A methionine near the start of a helix marks the binding site on the target, a hydrogenase maturation protease. Beside it lie a glycine-rich turn, a long loop and a second helix that presents isoleucine and leucine side chains. The binder is a helical minibinder of 88 residues.

Target sequence: MSDVVIGLGNPLLGDDGVGIEVASIIEKEMPHINVKKACVGGMTLAEMVAGYKRAIIIDGIEGEGEGEVVEIDIKNLKARSMVGHDVDFATAVKILSRITKMPDIKILGIKIGKSCWKEGLSPKIKATIPKVVEKVKEILEDGHGFTG

Starting binder sequence: PSEMVQRIGFFFNAFQEQGKKVKTPQEFRMLIRDTEVLIKYVKIYRDQLKARGRPEDEDDIKELERFLKILEKLLADLKKRLEEVERQ

A model of the two together, with the target as the first chain:
């Protein structure tokens, strides 16, 4: 059983790509860690984490405090499917946990401004990336279980 | 039905409703993928119940098989409609 890091986001929407960028850096710096990058939610995201021991999900969240890193309750992970509003990730995880092995899950949110059609991260969000990467590494090296 | 079948039924109903609303290729692809995952795990759960062989699970097994038939039809319909949208 191994760990997985999931970077969520859309690189074409500016700072919404921050999770993807953090995941890319983890992939390079910790080649033994399974890393996935996607713009998905609901059942698809639940399947992506299925079978792992621990999962760290990294996502940008719009709100005050741009650049802050917060832990997000699984029920508050934003929808990334127009058709997934009735079936959220937390519910999908509960269902799959009775069918197959599901990991302990931790979600790191990076506060961002409003997204727009733009490639690349703002300078402010780029500046937060080293802090987020170090936090992900600390979580992975701690060996600590998460509650899901 | 059991609580587990009720939860799966909620997904089943939500997917059917969203199938009526999807329009863009991206929306079709997302619902198709989620539908494929739901079918996969409903099959696994049904087979787990069958392997246990408990008489009280028979109604749940029948309900799961009903869900699967309709979900497979939904999946086929979504794939056909995606092909049509992508030709435009």
């Amino acid at each position: 059983m191994s760990d997985v890091v999931i970077g969520l986001g859309n690189p074409l929407l500016g700072d919404d790509g921050v999770g993807i960028e953090v995941a890319s850096i983890i992939e390079k710096e910790m080649p033994h860690i399974n890393v996935k990058k996607a713009c998905v939610g609901g059942m698809t995201l639940a399947e992506m984490v299925a079978g792992y021991k621990r999962a760290i999900i990294i996502d940008g969240i719009e709100g005050e405090g741009e650049g802050e890193v917060v832990e997000i309750d699984i029920k508050n992970l934003k929808a990334r499917s127009m058709v997934g509003h009735d079936v959220d990730f937390a519910t999908a995880v509960k269902i799959l946990s009775r069918i197959t092995k599901m990991p302990d899950i931790k979600i790191l949110g990076i506060k961002i401004g409003k997204s727009c059609w733009k490639e690349g991260l703002s300078p402010k969000i780029k500046a937060t990336i080293p802090k987020v990467v170090e936090k992900v590494k600390e979580i992975l090296e701690d060996g600590h279980g998460f509650t899901g | 039905p059991s609580e587990m079948v009720q939860r799966i039924g909620f997904f089943f109903n939500a997917f059917q409703e969203q199938g009526k609303k999807v329009k863009t290729p991206q929306e079709f692809r997302m619902l198709i993928r989620d539908t494929e995952v739901l079918i996969k795990y409903v099959k696994i759960y049904r087979d787990q119940l069958k392997a246990r062989g408990r008489p009280e699970d028979e109604d749940d097994i029948k309900e799961l098989e009903r869900f699967l038939k309709i979900l497979e039809k939904l999946l086929a319909d979504l794939k056909k409609r995606l092909e049509e949208v992508e030709r435009q």

All structures described here are computed rather than measured, as is every verdict on whether a change strengthens, weakens or maintains binding.

In the starting model, the binder's first helix places F11 against that methionine, target M43, and lays M4 along target I95, R98 and I99. Its second helix hydrogen-bonds to target T44 through D34, forms salt bridges to target E47 through R33 and K40, and brings Y41, I44 and Y45 onto target I99. Each trial makes one or more substitutions in the best binder so far, called the running best, and is compared with it.

## Trial 1

F11->M + E27->D is predicted to bind worse than the starting design. Binder F11 had occupied a largely nonpolar patch formed by target M43, V87, T91, A92 and I95, while binder E27 rested on target M82. The variant cannot be placed reliably on the target, so its new contacts are unknown. A flexible methionine may fill the patch less well than a flat ring, although the paired substitutions leave the cause open. The starting design remains the running best.

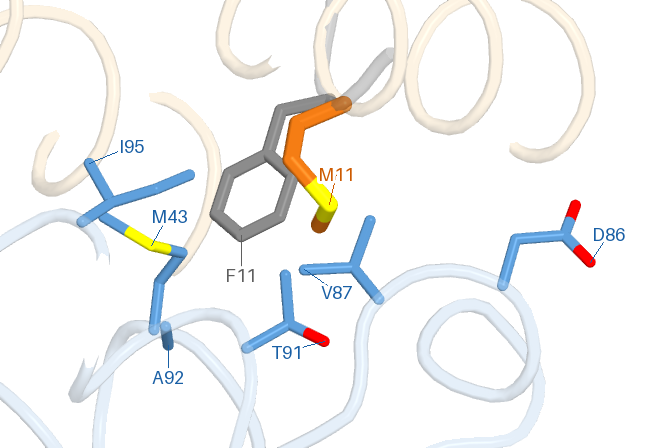
F11->M, overlaid on the earlier design's pose near target M43, V87, T91, A92 and I95, with the old side chain in gray, the new one in orange and target residues in blue. The close-ups each come from a single predicted structure, whose polar contacts are dashed; the text counts only contacts that most of the models share.

## Trial 2

With Q26->M + E27->D, computed binding goes up. Binder D27 lies against target M82 just as the longer glutamate did, and neither glutamine nor methionine at binder position 26 holds a consistent contact here. The contacts therefore do not explain the gain. Since D27 is acceptable in this pair, F11->M becomes the likelier cause of the loss in trial 1. M26 and D27 are both carried forward.

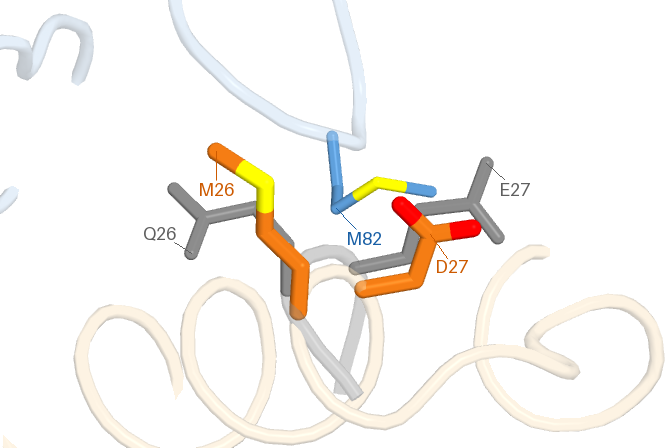
Q26->M + E27->D, shown with target M82.

## Trial 3

R33->Y gives a poorer predicted binder. In the running best, binder R33 packs against target T44, whereas the tyrosine only grazes it. A rigid ring may be less able than a flexible polar chain to settle against this threonine. Arginine stays.

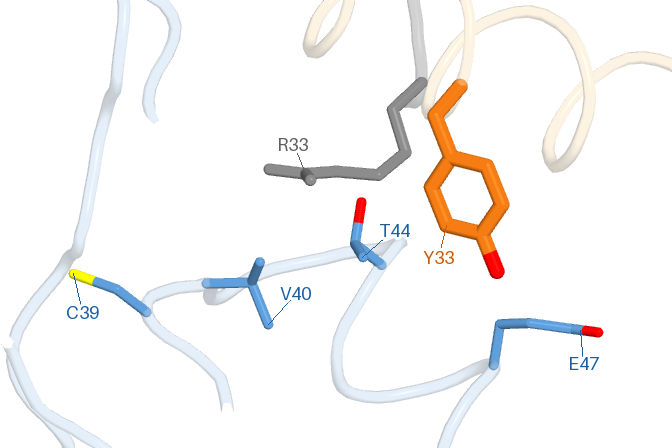
R33->Y beside target C39, V40, T44 and E47.

## Trial 4

F10->Y + Y41->F underperforms in silico by a wide margin. Binder F10 had rested on target D86, and binder Y41 had spanned target E47, L96, I99 and T100. No dependable model of the new complex emerges. The pair adds a hydroxyl to one ring and removes it from another, and tyrosine plausibly suits the mixed polar and nonpolar surroundings of position 41, but neither change is tested alone. Both are discarded.

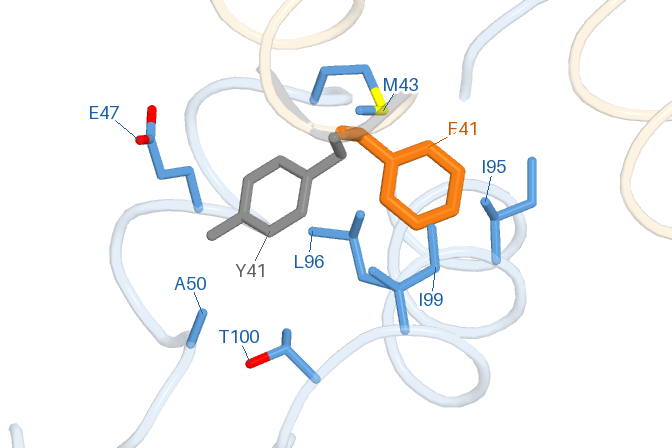
Y41->F, overlaid on the earlier design's pose among target E47, L96, I99 and T100.

## Trial 5

F15->W is predicted to diminish binding sharply. Binder F15 had packed against V83 and V87 of the target's long loop, and with tryptophan the binder's position becomes uncertain. The larger indole probably does not fit the space beside these valines, even though it preserves aromatic character. Phenylalanine is retained.

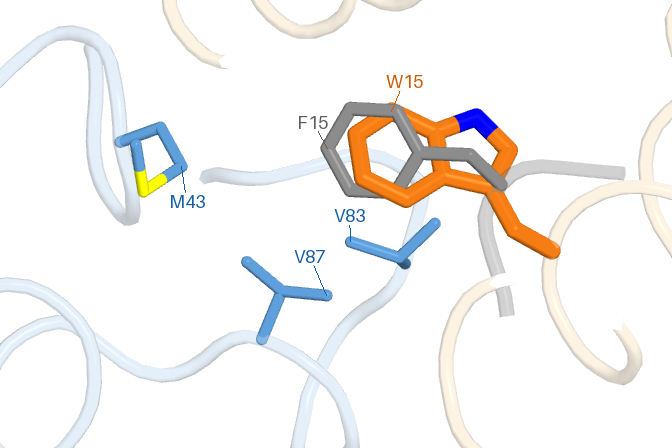
F15->W, overlaid on the earlier design's pose near target M43, V83 and V87.

## Trial 6

R7->N + M30->I is predicted to bind much better. Binder R7 had touched target K94 and I95, bringing its positive charge close to that of the lysine. The neutral N7 keeps the contact with I95 and reaches target T91. At binder position 30, methionine had lain on target S81 and M82, while isoleucine meets target R80.

The rest of the interface adjusts. Binder I8 gains contact with target I95, binder D34 with target G41, and binder F15 trades target V83 for M43. Binder Y41 leaves target T100, and binder Q48 loses its hydrogen bond to the backbone of target I99. Relief of charge repulsion and closer packing near M43 are reasonable explanations, though credit cannot be divided between the substitutions. This variant becomes the running best.

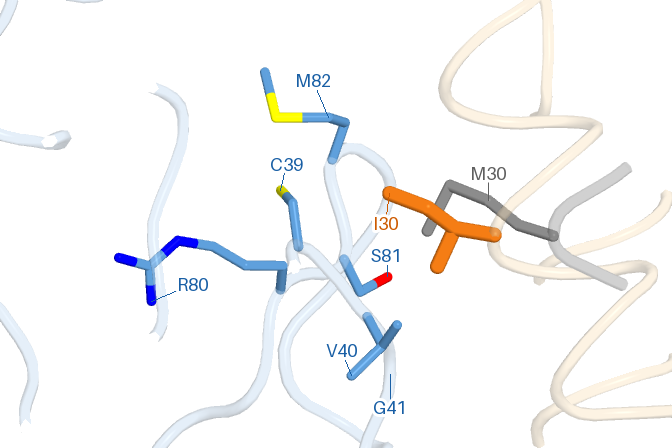
M30->I with target C39, V40, G41, R80, S81 and M82.

## Trial 7

K80->R leaves computed binding essentially unchanged. Binder position 80 is on the third helix, and neither lysine nor arginine there makes a lasting contact with the target. A neutral result is consistent with a swap that conserves charge away from the interface. The running best keeps lysine.

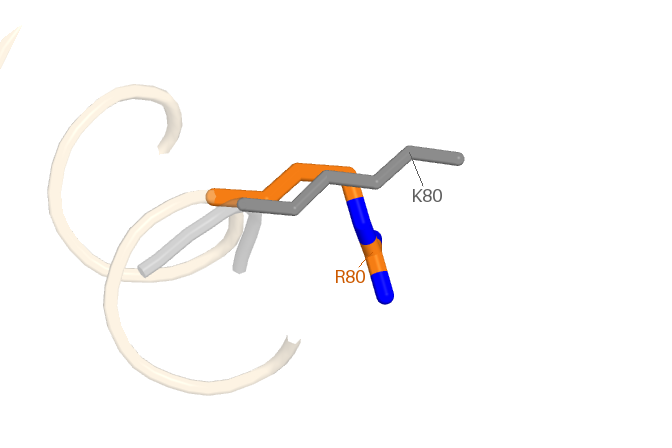
K80->R in the binder, with no target residue near enough to be drawn.

## Trial 8

Computed binding goes down steeply with M4->G + Q18->F. The two positions lie at opposite ends of the first helix's binding face, with binder M4 on target I95, R98 and I99, and binder Q18 on target V83. The variant has no trustworthy bound arrangement. Glycine removes a nonpolar side chain and tends to loosen helices, while phenylalanine may crowd the target loop, so either could be responsible. Neither is kept.

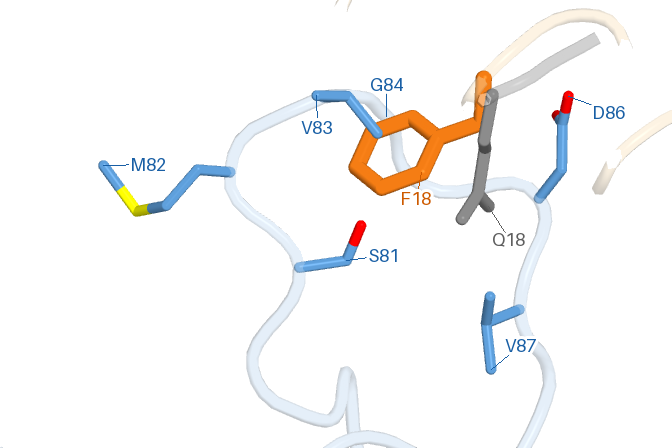
Q18->F, overlaid on the earlier design's pose beside the target loop that includes M82, V83 and V87.

## Trial 9

L38->Q yields a far poorer predicted binder. Binder L38, on the second helix, had packed against target M43. The variant docks differently, with Q38 only brushing target L12. A polar amide is probably a poor replacement for leucine against the methionine, and the altered pose suggests that this contact helps to seat the whole binder. Leucine remains.

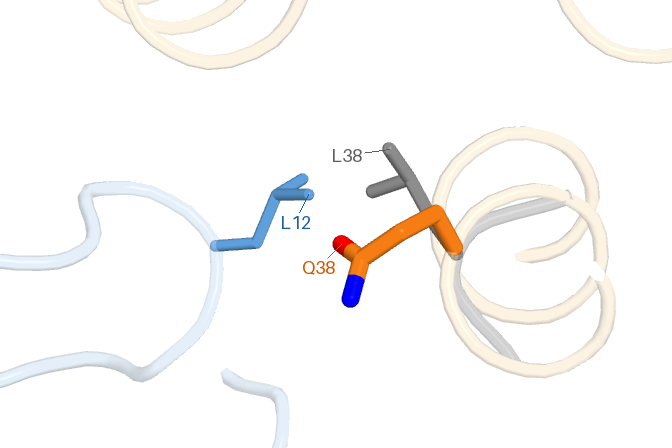
L38->Q near target L12, with the old binder overlaid on the new pose.

## Trial 10

R33->Q outperforms the running best in silico. By this stage binder R33 makes only a marginal contact with target T44, and glutamine packs against it properly. Taken with the tyrosine of trial 3, this suggests that a flexible polar side chain of moderate length fits best beside the threonine, and that positive charge is dispensable here. Q33 is carried forward.

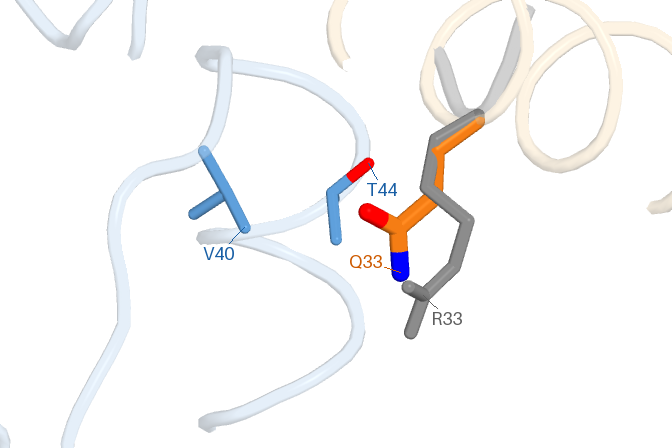
R33->Q next to target V40 and T44.

## Trial 11

Q18->N + Y45->K is predicted to bind much worse. Binder Q18 had touched target V83, and binder Y45 had covered target I99; the model gives no reliable placement for their replacements. Asparagine may be too short to reach the valine, and lysine puts a charge where a ring met a nonpolar side chain. Their separate effects are unknown, and the pair is dropped.

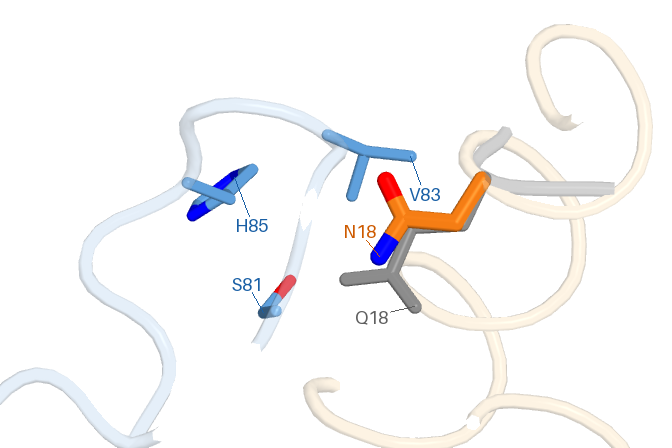
Q18->N, overlaid on the earlier design's pose near target S81, V83 and H85.

## Trial 12

For F11->N + Y41->W, the predicted loss of binding is large. Binder F11 had filled the patch bounded by target M43, V87, T91, A92 and I95, and binder Y41 had lain across target E47, L96 and I99. The variant's position on the target is unresolved. A small polar asparagine would be expected to cover that patch poorly, and tryptophan may be too bulky at position 41, but the blame cannot be apportioned. The running best is unchanged.

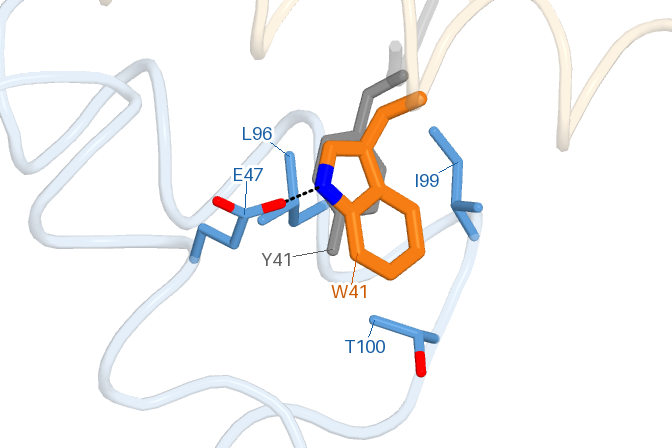
Y41->W with target E47, L96, I99 and T100.

## Trial 13

F10->K + D34->E is predicted to bind about as well as the running best. Binder F10 now only skims target V87 and T91, and lysine likewise skims V87. Binder D34 packs on target G41 and M43 and hydrogen-bonds to the backbone of target G42, M43 and T44, as well as to the T44 side chain. Glutamate keeps these bonds except the one to G42, and packs on G42 and M43.

Elsewhere, binder Q48 regains its backbone hydrogen bond to target I99 and packs against it, while binder F15 loses target M43. Position 10 appears peripheral, and position 34 seems to accept a longer acid. With no clear gain, neither substitution is adopted.

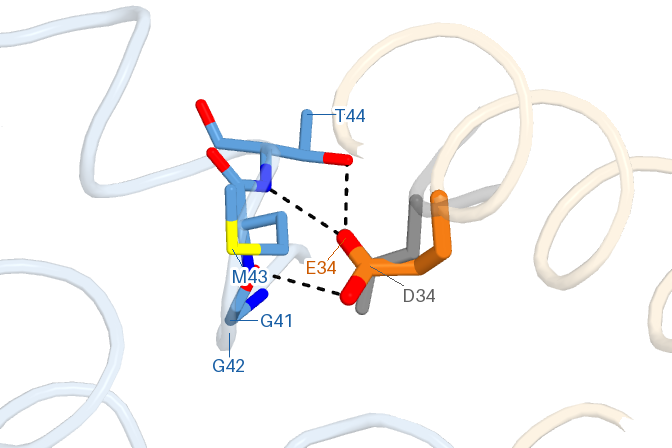
D34->E at target G41, G42, M43 and T44.

## Trial 14

D34->N underperforms badly in silico. Asparagine still hydrogen-bonds to the backbone of target M43 and T44 and to the T44 side chain, but loses the bond to target G42 and the packing on G41 and M43. Binder F15 and L38 also disengage from M43, while binder Q48 recovers its bond to the backbone of target I99.

The glutamate variant also lacked the G42 bond without an overall penalty, which points to charge as the important difference. Target G42, M43 and T44 begin a helix, where free backbone NH groups and the positive end of the helix dipole favor a carboxylate. Aspartate is retained.

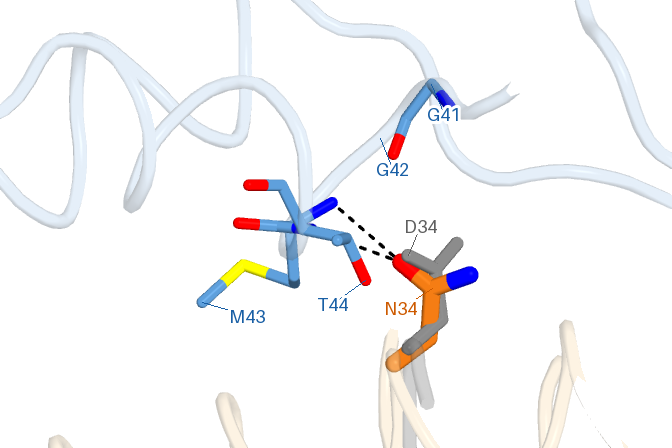
D34->N at target G41, G42, M43 and T44.

## Trial 15

M26->A + I30->L is a much poorer predicted binder. In the running best, binder M26 packs on target C39, a contact that alanine does not maintain. Binder I30 lightly touches target C39, V40, G41 and R80, whereas leucine concentrates on V40. Losing the methionine's reach or changing the branching at position 30 could each weaken this edge of the interface, and the trial does not distinguish them. M26 and I30 stay.

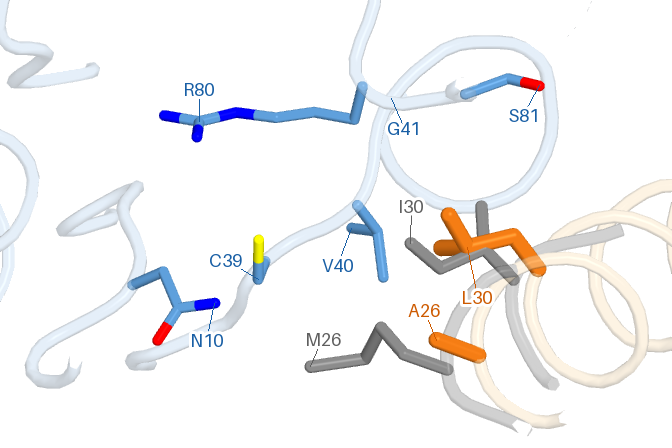
M26->A + I30->L among target C39, V40, G41, R80 and S81.

## Trial 16

I44->Y is predicted to diminish binding greatly. Binder I44 had packed on target I99 alongside binder Y41 and Y45, and the tyrosine variant finds no well-defined binding position. A further large ring probably overfills a space suited to a compact aliphatic side chain. Isoleucine is kept.

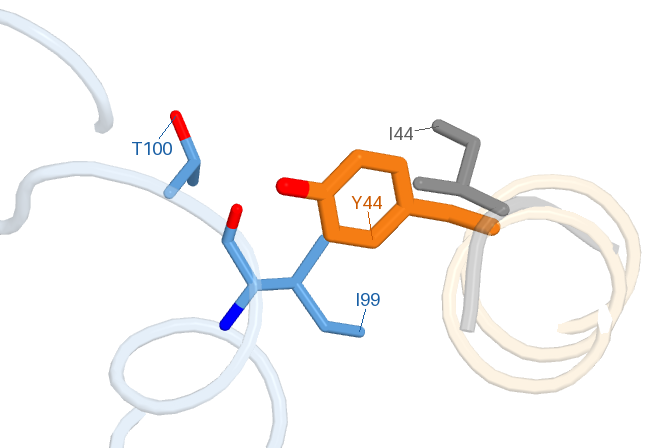
I44->Y, overlaid on the earlier design's pose near target I99 and T100.

## The final design

The best design overall is that of trial 10, carrying R7->N + Q26->M + E27->D + M30->I + R33->Q. It is predicted to bind far better than the starting design, and its interface is modelled with confidence.

Final binder sequence: PSEMVQNIGFFFNAFQEQGKKVKTPMDFRILIQDTEVLIKYVKIYRDQLKARGRPEDEDDIKELERFLKILEKLLADLKKRLEEVERQ

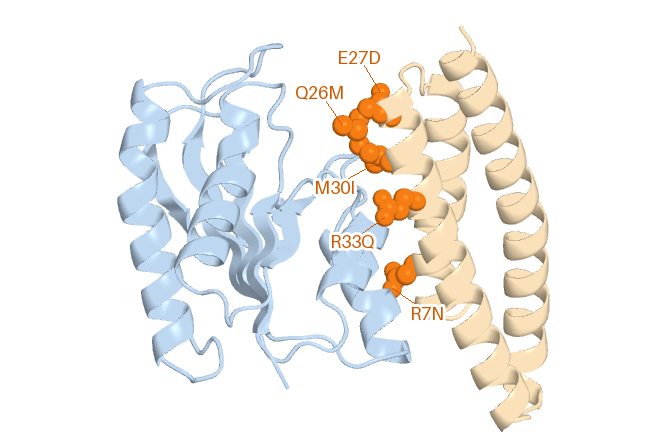
The whole final complex, with the target in pale blue, the binder in pale orange and the side chains that differ from the start as orange spheres.

The predictions favor a binder that surrounds target M43 with nonpolar side chains and caps the start of its helix with an acid. Binder F11, F15, V37 and L38 form the enclosure, and single substitutions argue against a larger ring at 15 or a polar amide at 38. Phenylalanine also appears preferable at 11, although it was only replaced in paired trials. Binder position 34 calls for a carboxylate, with aspartate retained, glutamate apparently tolerated and neutral asparagine strongly disfavored.

Along the target helix bearing I95, L96 and I99, the modelled interface rests on binder M4, I8, Y41, I44 and Y45, with position 44 suited to a compact aliphatic side chain rather than tyrosine. At the margins, the predictions favor glutamine at binder position 33 against target T44 and, on paired evidence, a neutral residue at 7 near target K94, with methionine at 26 and isoleucine at 30 near target C39. Binder K40 keeps its salt bridge to target E47 but was never varied. The changes to avoid are bulkier rings in the packed positions, polar groups in place of the nonpolar cover on M43, and loss of the negative charge at position 34.